Editing a minibinder against an alphaproteobacterial response regulator

The target is a response regulator from Alphaproteobacteria.

Target sequence: MRTSLNLAPASSHAERSRPANDDPVRRGGDDSGPATILVVEDEVLIRLAVADYLRTCGYRVLEASTGEEAQAVFGNDEHIEVLLTDIDLGRGMNGFELARWARGQHPNVRIMLTSGVSRMAQTAGELCELPLFKKPYPHEQLAEEIRRRLNAMRHAGPGD

Starting binder sequence: QSENYYYVYVDENGYVIFELPSMGIKISVPFVGPGFKAKSEEERKRAEELYEEAKEFFEEMVKLQ

Structure prediction before any mutation:
């Protein structure tokens, strides 16, 4: 029932009070492969940078550029532990619609929705702070690199 | 155990965080309000839209508990 923005801002340090229960992250005798994240993002530079960051950190990463593609990926892979999706996915299903679907079809998947490059990078960094993972570099650098590439693409001239 | 509520707070980077830990769901949207300034009217309107969508989403999730 707490829906008001009048709450005092919580410390960002409290964001870790509830880890993922570590059930989906390389527990239960499943050491044959790393935990799997599905990254859903329609902007290719953002998606590739975030996926590479998470792979370097130690995750198996699957990618989708649309909500519909993400649904197909869920149909093909039995061990997706985390869905990390942008809210804005261009045309078609948005991140909220995808999250509703995933909750109904795959109730044990952790769902992280975000909007914006900085928050996507921060969420990827938080996933790399879990046990058994090693953050390759600060998430602020990931966000800065993504923005730099996006700016370079927009200023590279017409057609590219 | 199921909870009858979700958490909403603003982090130090100006994002509103919605969390329902019992279902493993976390949503981050931009904040527009005291102490944080949108850079444009479009940014402000988008942040308000995202906040309302996140609120509706979490109210729905709590009902499904």
């Amino acid at each position: 029932m707490r829906t008001s923005l009048n709450l005092a801002p919580a410390s960002s340090h409290a964001e870790r009070s509830r880890p993922a229960n570590d059930d989906p992250v390389r527990r239960g005798g499943d050491d044959s492969g790393p935990a799997t994240i599905l990254v859903v993002e329609d902007e290719v530079l953002i998606r590739l940078a975030v996926a590479d960051y998470l792979r370097t950190c130690g995750y198996r990463v699957l990618e989708a550029s649309t909500g519909e593609e993400a649904q197909a990926v869920f149909g093909n892979d039995e061990h997706i532990e985390v869905l990390l999706t942008d809210i804005d996915l261009g045309r078609g299903m948005n991140g909220f619609e995808l999250a509703r679907w995933a909750r109904g079809q795959h109730p044990n998947v952790r769902i992280m929705l975000t909007s914006g490059v900085s928050r996507m990078a921060q969420t990827a960094g938080e996933l790399c702070e879990l046990p058994l993972f090693k953050k390759p570099y600060p998430h602020e650098q990931l966000a800065e690199e993504i923005r730099r590439r996006l700016n370079a693409m927009r200023h590279a001239g017409p057609g590219d | 155990q199921s909870e009858n509520y979700y958490y909403v707070y603003v982090d130090e980077n100006g994002y509103v965080i919605f969390e329902l830990p019992s279902m493993g769901i976390k949503i981050s949207v931009p904040f527009v309000g005291p102490g944080f300034k949108a850079k444009s009217e479009e940014e402000r309107k988008r942040a308000e839209e995202l906040y309302e969508e996140a609120k509706e989403f979490f109210e729905e999730m709590v009902k499904l508990q």

All structures and binding effects described here come from computational prediction, and none from measurement.

Step 1 applies A38->P/L50->I to the starting binder and is predicted to improve binding. Binder loop position 38 makes no stable target contact with either residue, while I50, in the helix, rests against target I87 as leucine did. The binder shifts, so that its E53 hydrogen-bonds to target N94 and its F57 reaches target L113, although its I25 leaves target I111. A stiffer loop or a reshaped hydrophobic contact may seat the helix better, but neither edit can be credited alone. This design becomes the incumbent, the base for further edits.

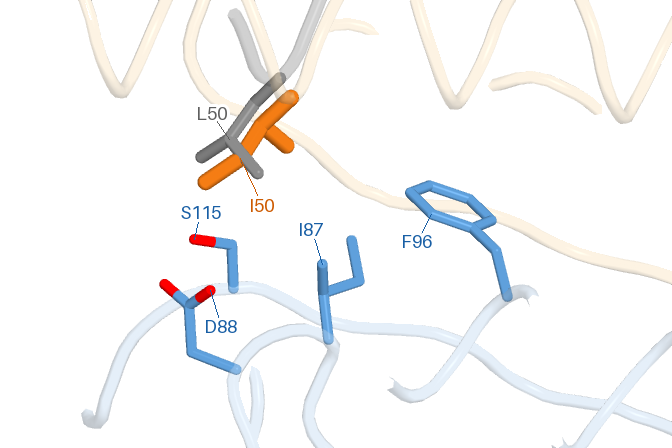
L50->I near target I87, D88, F96 and S115, with the old side chain gray, the new one orange and target residues blue. These views use one predicted model apiece and draw its polar contacts as dashes; only those that persist from model to model count as bonds in the text.

Step 2, V16->L/G24->V, underperforms in silico. On the binder's second strand, L16 loses the contact that valine made with target L5. On the third, V24 keeps the backbone hydrogen bond to target I111 and adds contact with target R110. The loss may outweigh the gain, though the pose also moves and the edits cannot be separated. Both are dropped.

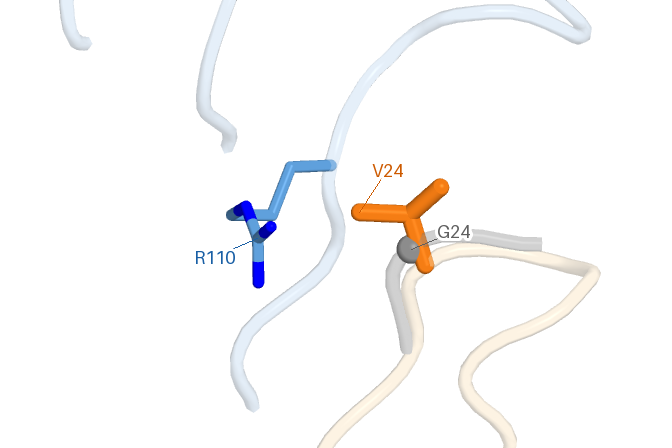
G24->V beside target R110.

With L64->K in step 3, the design is predicted to bind much more weakly. Neither residue at this helix position touches the target consistently, so the effect is presumably indirect. As the pose changes, binder S28 loses its backbone hydrogen bond to target S115, and the contacts gained in step 1 disappear. Leucine may help hold the binder's own fold in shape, and it stays.

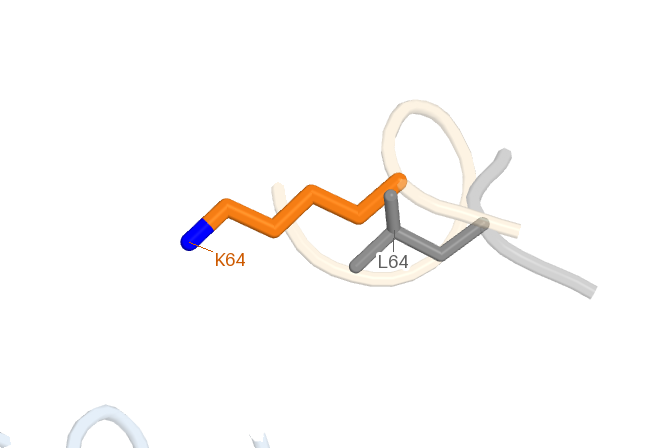
L64->K, with no target residue near enough to draw.

Step 4 introduces P30->D, and the predicted effect is strongly negative. Proline, on the binder's third strand, only grazes target S115, whereas aspartate forms a salt bridge with target R119. Meanwhile the binder moves and its F57 parts from target L113. Proline's backbone restraint may be worth more here than an added charge pair, and the incumbent keeps it.

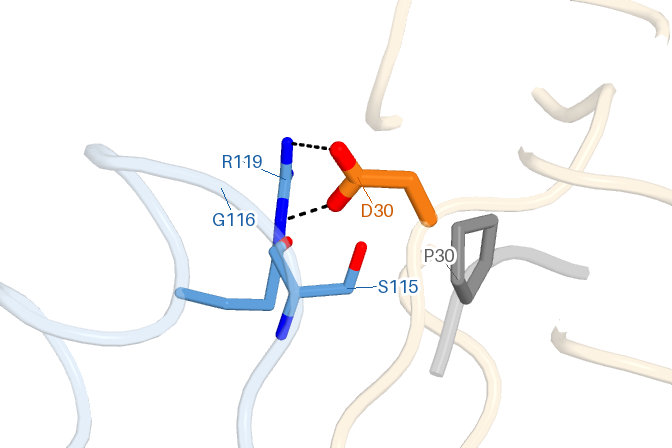
P30->D with target S115, G116 and R119.

In step 5, Y5->D/V32->P outperforms the incumbent in silico. Both positions lie in binder loops. D5 gives up tyrosine's contact with target H13, and position 32 has no lasting contact before or after. In the adjusted pose, binder N13 meets target Q122, while binder D11 nears the like-charged target E126. These contacts do not clearly explain the gain, though loop stiffening by proline is one possibility. Both edits are carried forward.

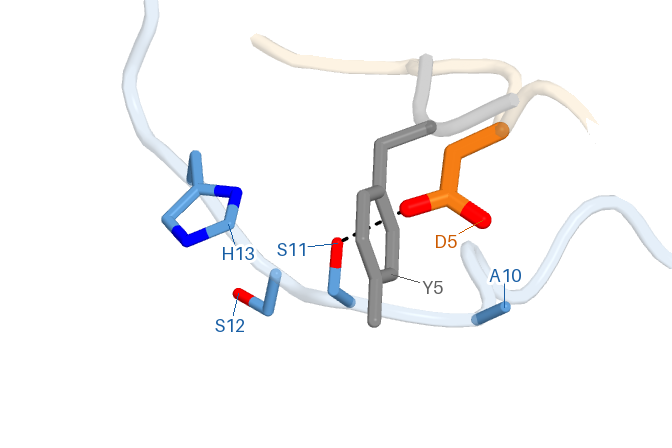
Y5->D alongside target A10, S11, S12 and H13.

Y6->L/G24->Q, in step 6, is predicted to impair binding. Binder loop residue 6 loses its contact with target P9. Binder Q24 retains the backbone bond to target I111, leans on R110 and hydrogen-bonds to the backbone of N108, while binder F57 slips off target L113. The cause of the decline is unclear, but added contacts evidently do not guarantee a better prediction. The incumbent stands.

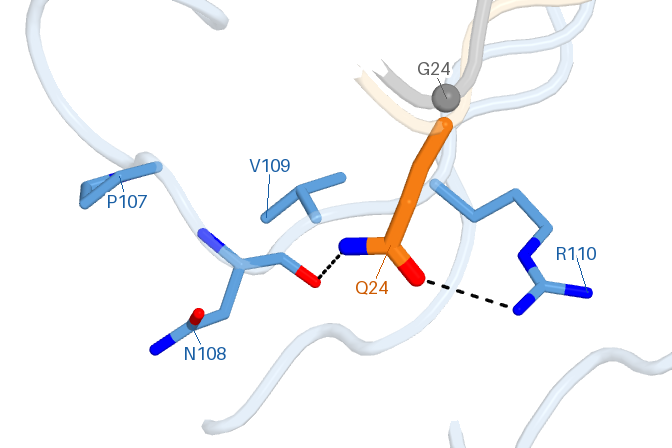
G24->Q next to target P107, N108, V109 and R110.

Step 7 makes the edit I27->V and leaves predicted binding about the same. Valine is one carbon smaller, yet from the binder's third strand it still reaches target F96 and L113. This hydrophobic patch seems to accept either branched side chain. With no clear gain, I27 is retained.

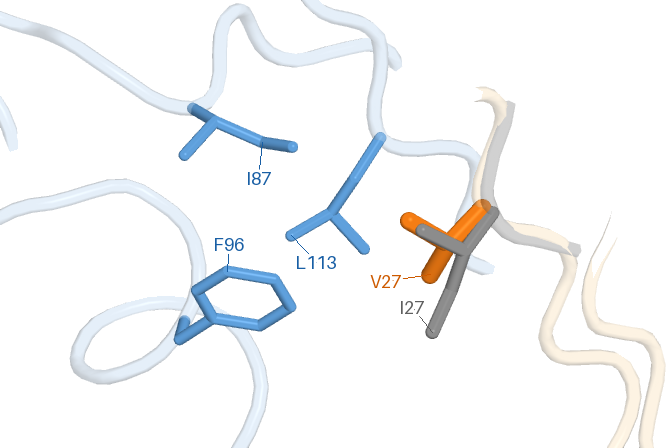
I27->V among target I87, F96 and L113.

Step 8 tries I25->S/A54->L, which is predicted to diminish binding sharply. In the incumbent, strand residue I25 lies against target R103 and helix residue A54 against target F96. The variant cannot be placed reliably on the target, so its contacts are unknown. Serine removes hydrophobic surface and leucine may crowd a space suited to alanine. Either could be responsible, and neither is kept.

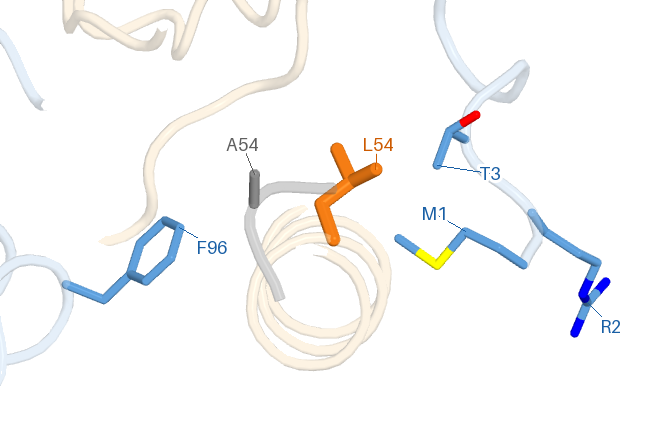
A54->L with target M1, R2, T3 and F96.

For E12->K/F31->Y in step 9, the predicted effect is roughly neutral. Neither binder loop position engages the target steadily, before or after, which may be why a charge reversal and an added hydroxyl are tolerated. Binder F57 loses target L113 here too, so that loss alone is unlikely to explain the earlier setbacks. The edits are not adopted.

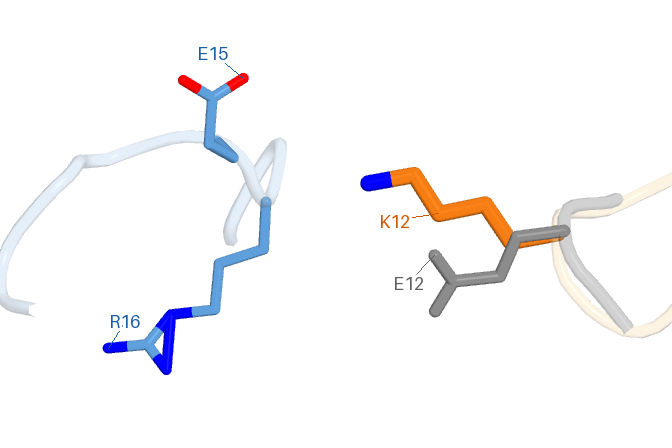
E12->K with target E15 and R16.

Step 10, I25->Q, underperforms by a wide margin in silico. Isoleucine offered a nonpolar surface to target R103. Glutamine instead hydrogen-bonds to R103 and to the backbone of target V109, and touches target I111, while binder M23 loses its backbone hydrogen bond to R103. A polar group must shed water to enter an interface, and the new bonds may not repay that cost. I25 stays.

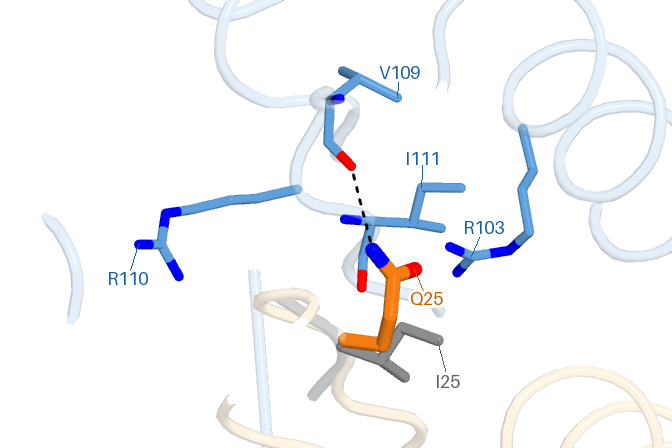
I25->Q amid target R103, V109, R110 and I111.

Step 11 brings E12->D/M23->S, with little change in predicted binding. Binder position 12 still has no steady partner. In the loop before the third strand, methionine lay against target R103 and made a backbone hydrogen bond to it. Serine also hydrogen-bonds to R103, and binder M61 moves into contact with that arginine, perhaps making up for the lost methionine. The incumbent is unchanged.

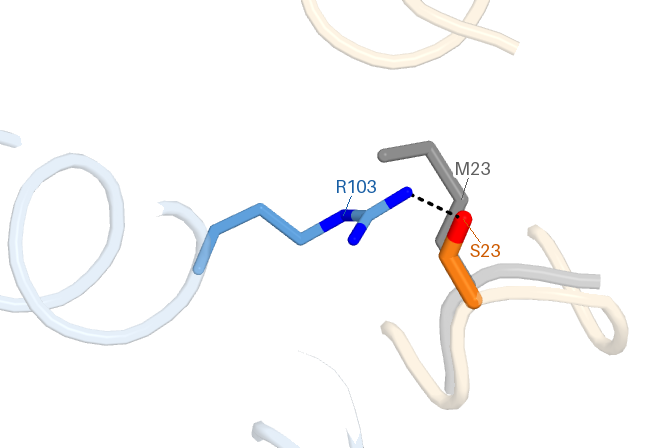
M23->S beside target R103.

In step 12, I25->F/A54->I is predicted to impair binding severely. No dependable bound arrangement emerges to compare with the old contacts of binder I25 and A54 with target R103 and F96. Both new residues are hydrophobic but larger, suggesting a problem of fit. As in step 8, enlarging A54 is a suspect, but again position 25 changes with it. The pair is discarded.

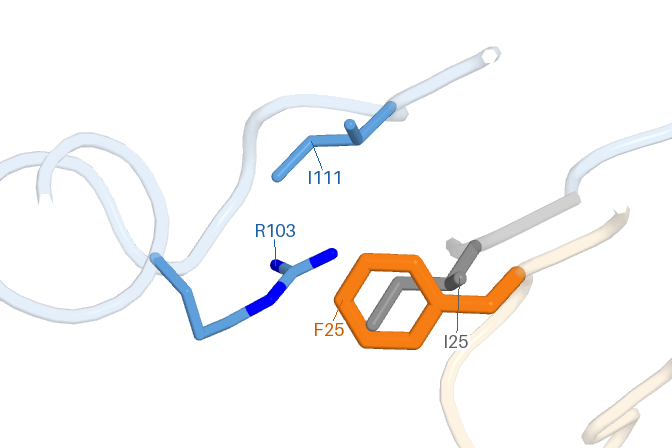
I25->F near target R103 and I111.

E53->K, in step 13, performs about as well as the incumbent in silico. Glutamate and lysine both lie along target F96 from the binder's helix. The ring probably meets the methylene groups that the two side chains share, which would make the terminal charge unimportant. E53 remains.

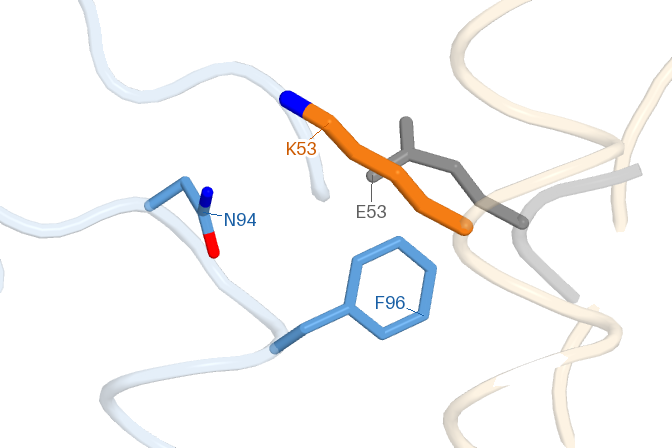
E53->K with target N94 and F96.

Step 14 introduces Y6->P and is predicted to boost binding. Tyrosine touched target P9, whereas proline has no persistent target contact. Leucine lost the same contact in step 6, so any benefit may come from proline's restriction of the binder loop. The accompanying shift also separates binder D11 from target E126, possibly easing repulsion, and binder N13 from target Q122. This variant becomes the incumbent.

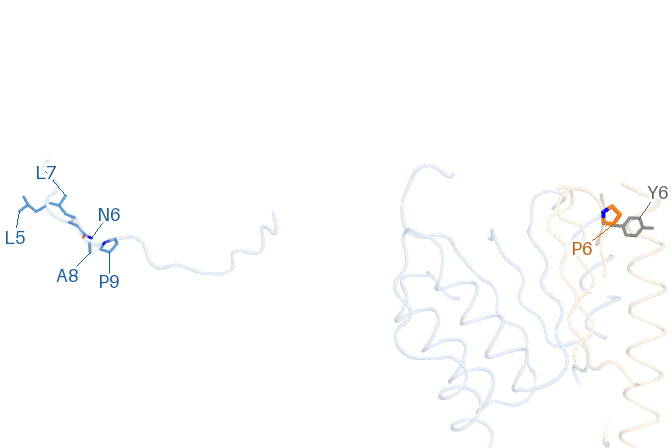
Y6->P alongside target L5, N6, L7, A8 and P9.

With E60->K in step 15, the predicted effect is strongly negative. Glutamate on the binder's helix rests against target R100 and forms a salt bridge with it. Lysine puts a positive charge beside that arginine instead. No other contact changes, so trading attraction for repulsion is the likely cause. The incumbent keeps E60.

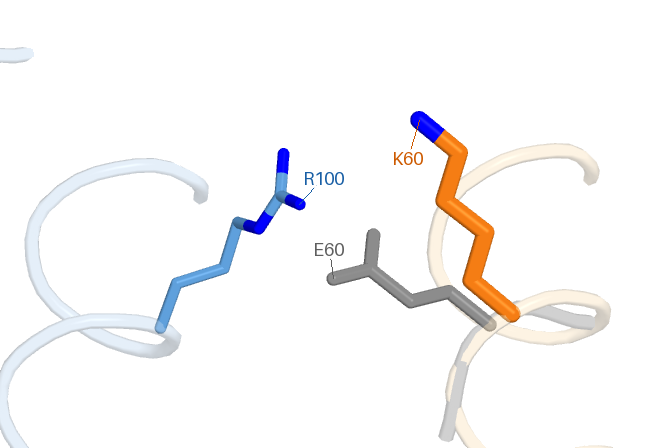
E60->K beside target R100.

Step 16, G24->L, makes no appreciable difference to predicted binding. The binder strand keeps its backbone hydrogen bond to target I111, and leucine adds contacts with target N108, V109 and R110. Together with steps 2 and 6, this suggests that position 24 has room for a side chain but contributes mainly through its backbone. Glycine is retained.

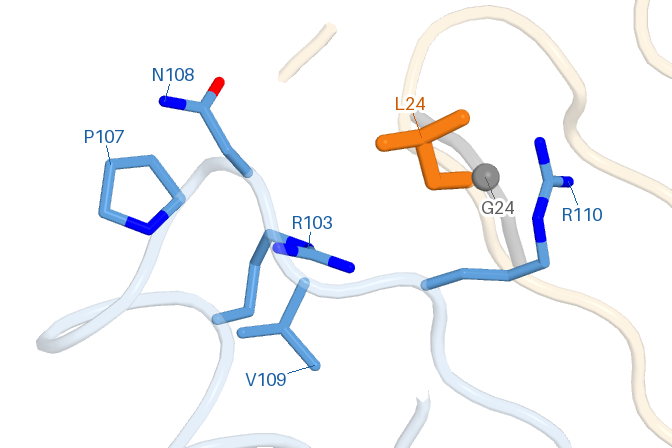
G24->L with target R103, P107, N108, V109 and R110.

After Y15->F/E60->M in step 17, the design is predicted to bind far more weakly. F15, on the binder's second strand, lies against target R119 as tyrosine did, but M60 loses both the salt bridge and the close contact with target R100. Given step 15, the missing negative charge is the likelier cause, although a role for tyrosine's hydroxyl is not excluded. Neither edit is kept.

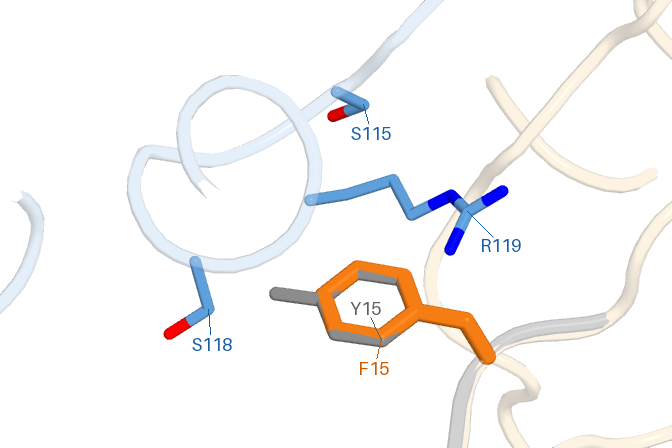
Y15->F near target S115, S118 and R119, with the old binder laid onto the new pose.

Step 18 applies A54->P/F57->M and is predicted to diminish binding greatly. In the incumbent, A54 touches target F96, and F57 spans target F96, A99, R100 and L113. The variant has no trustworthy placement from which to read contacts. Proline may disrupt the binder's helix, and methionine lacks the broad ring that covers this patch, but their effects cannot be told apart. Both are dropped.

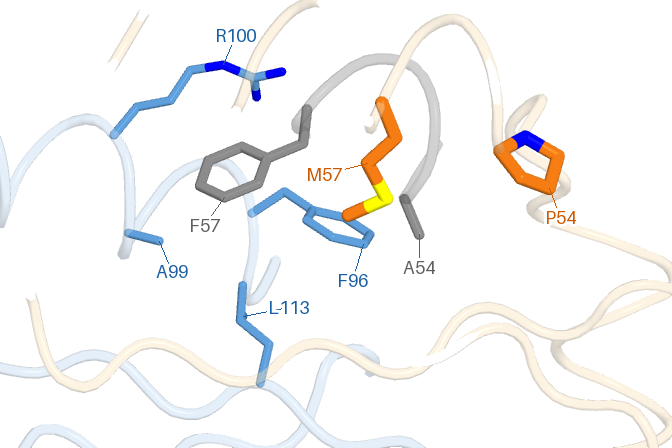
A54->P/F57->M with target F96, A99, R100 and L113, the variant laid onto the earlier design's pose.

The best design overall is the incumbent from step 14. It carries Y5->D/Y6->P/V32->P/A38->P/L50->I and is predicted to bind far more tightly than the starting binder, with a confidently modelled interface.

Final binder sequence: QSENDPYVYVDENGYVIFELPSMGIKISVPFPGPGFKPKSEEERKRAEEIYEEAKEFFEEMVKLQ

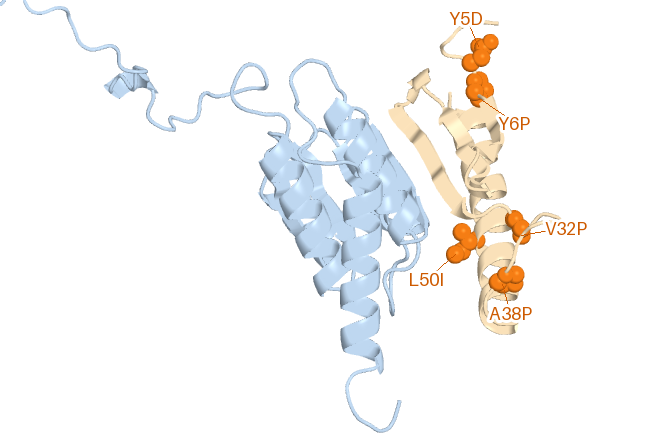
The final complex, with the target pale blue, the binder pale orange and side chains that differ from the start as orange spheres.

Against this target, the predictions favor a binder that pairs a strand with the target's own and lays a helix beside it. The backbones of binder G24, K26 and S28 hydrogen-bond along target I111, L113 and S115. Nonpolar side chains suit the neighboring surface: isoleucine at binder position 50 against target I87, isoleucine or valine at 27 against target L113, and probably a small A54 and an aromatic F57 around target F96, though those two were changed only in paired edits. At binder position 25, isoleucine is favored over glutamine, even without a steady target contact in the final model.

Among the charges, the best supported preference is an acidic residue at binder position 60, facing target R100. Binder D11, K26 and R46 also form modelled salt bridges, with target R119, E126 and D88 respectively, but were never varied. Every predicted gain includes a proline in a loop with no steady target contact at that position, although only Y6->P is isolated. The predictions argue against replacing binder P30 with aspartate or L64 with lysine, against removing the charge of E60, probably against bulk or proline at position 54, and against counting on extra contacts alone to improve a design.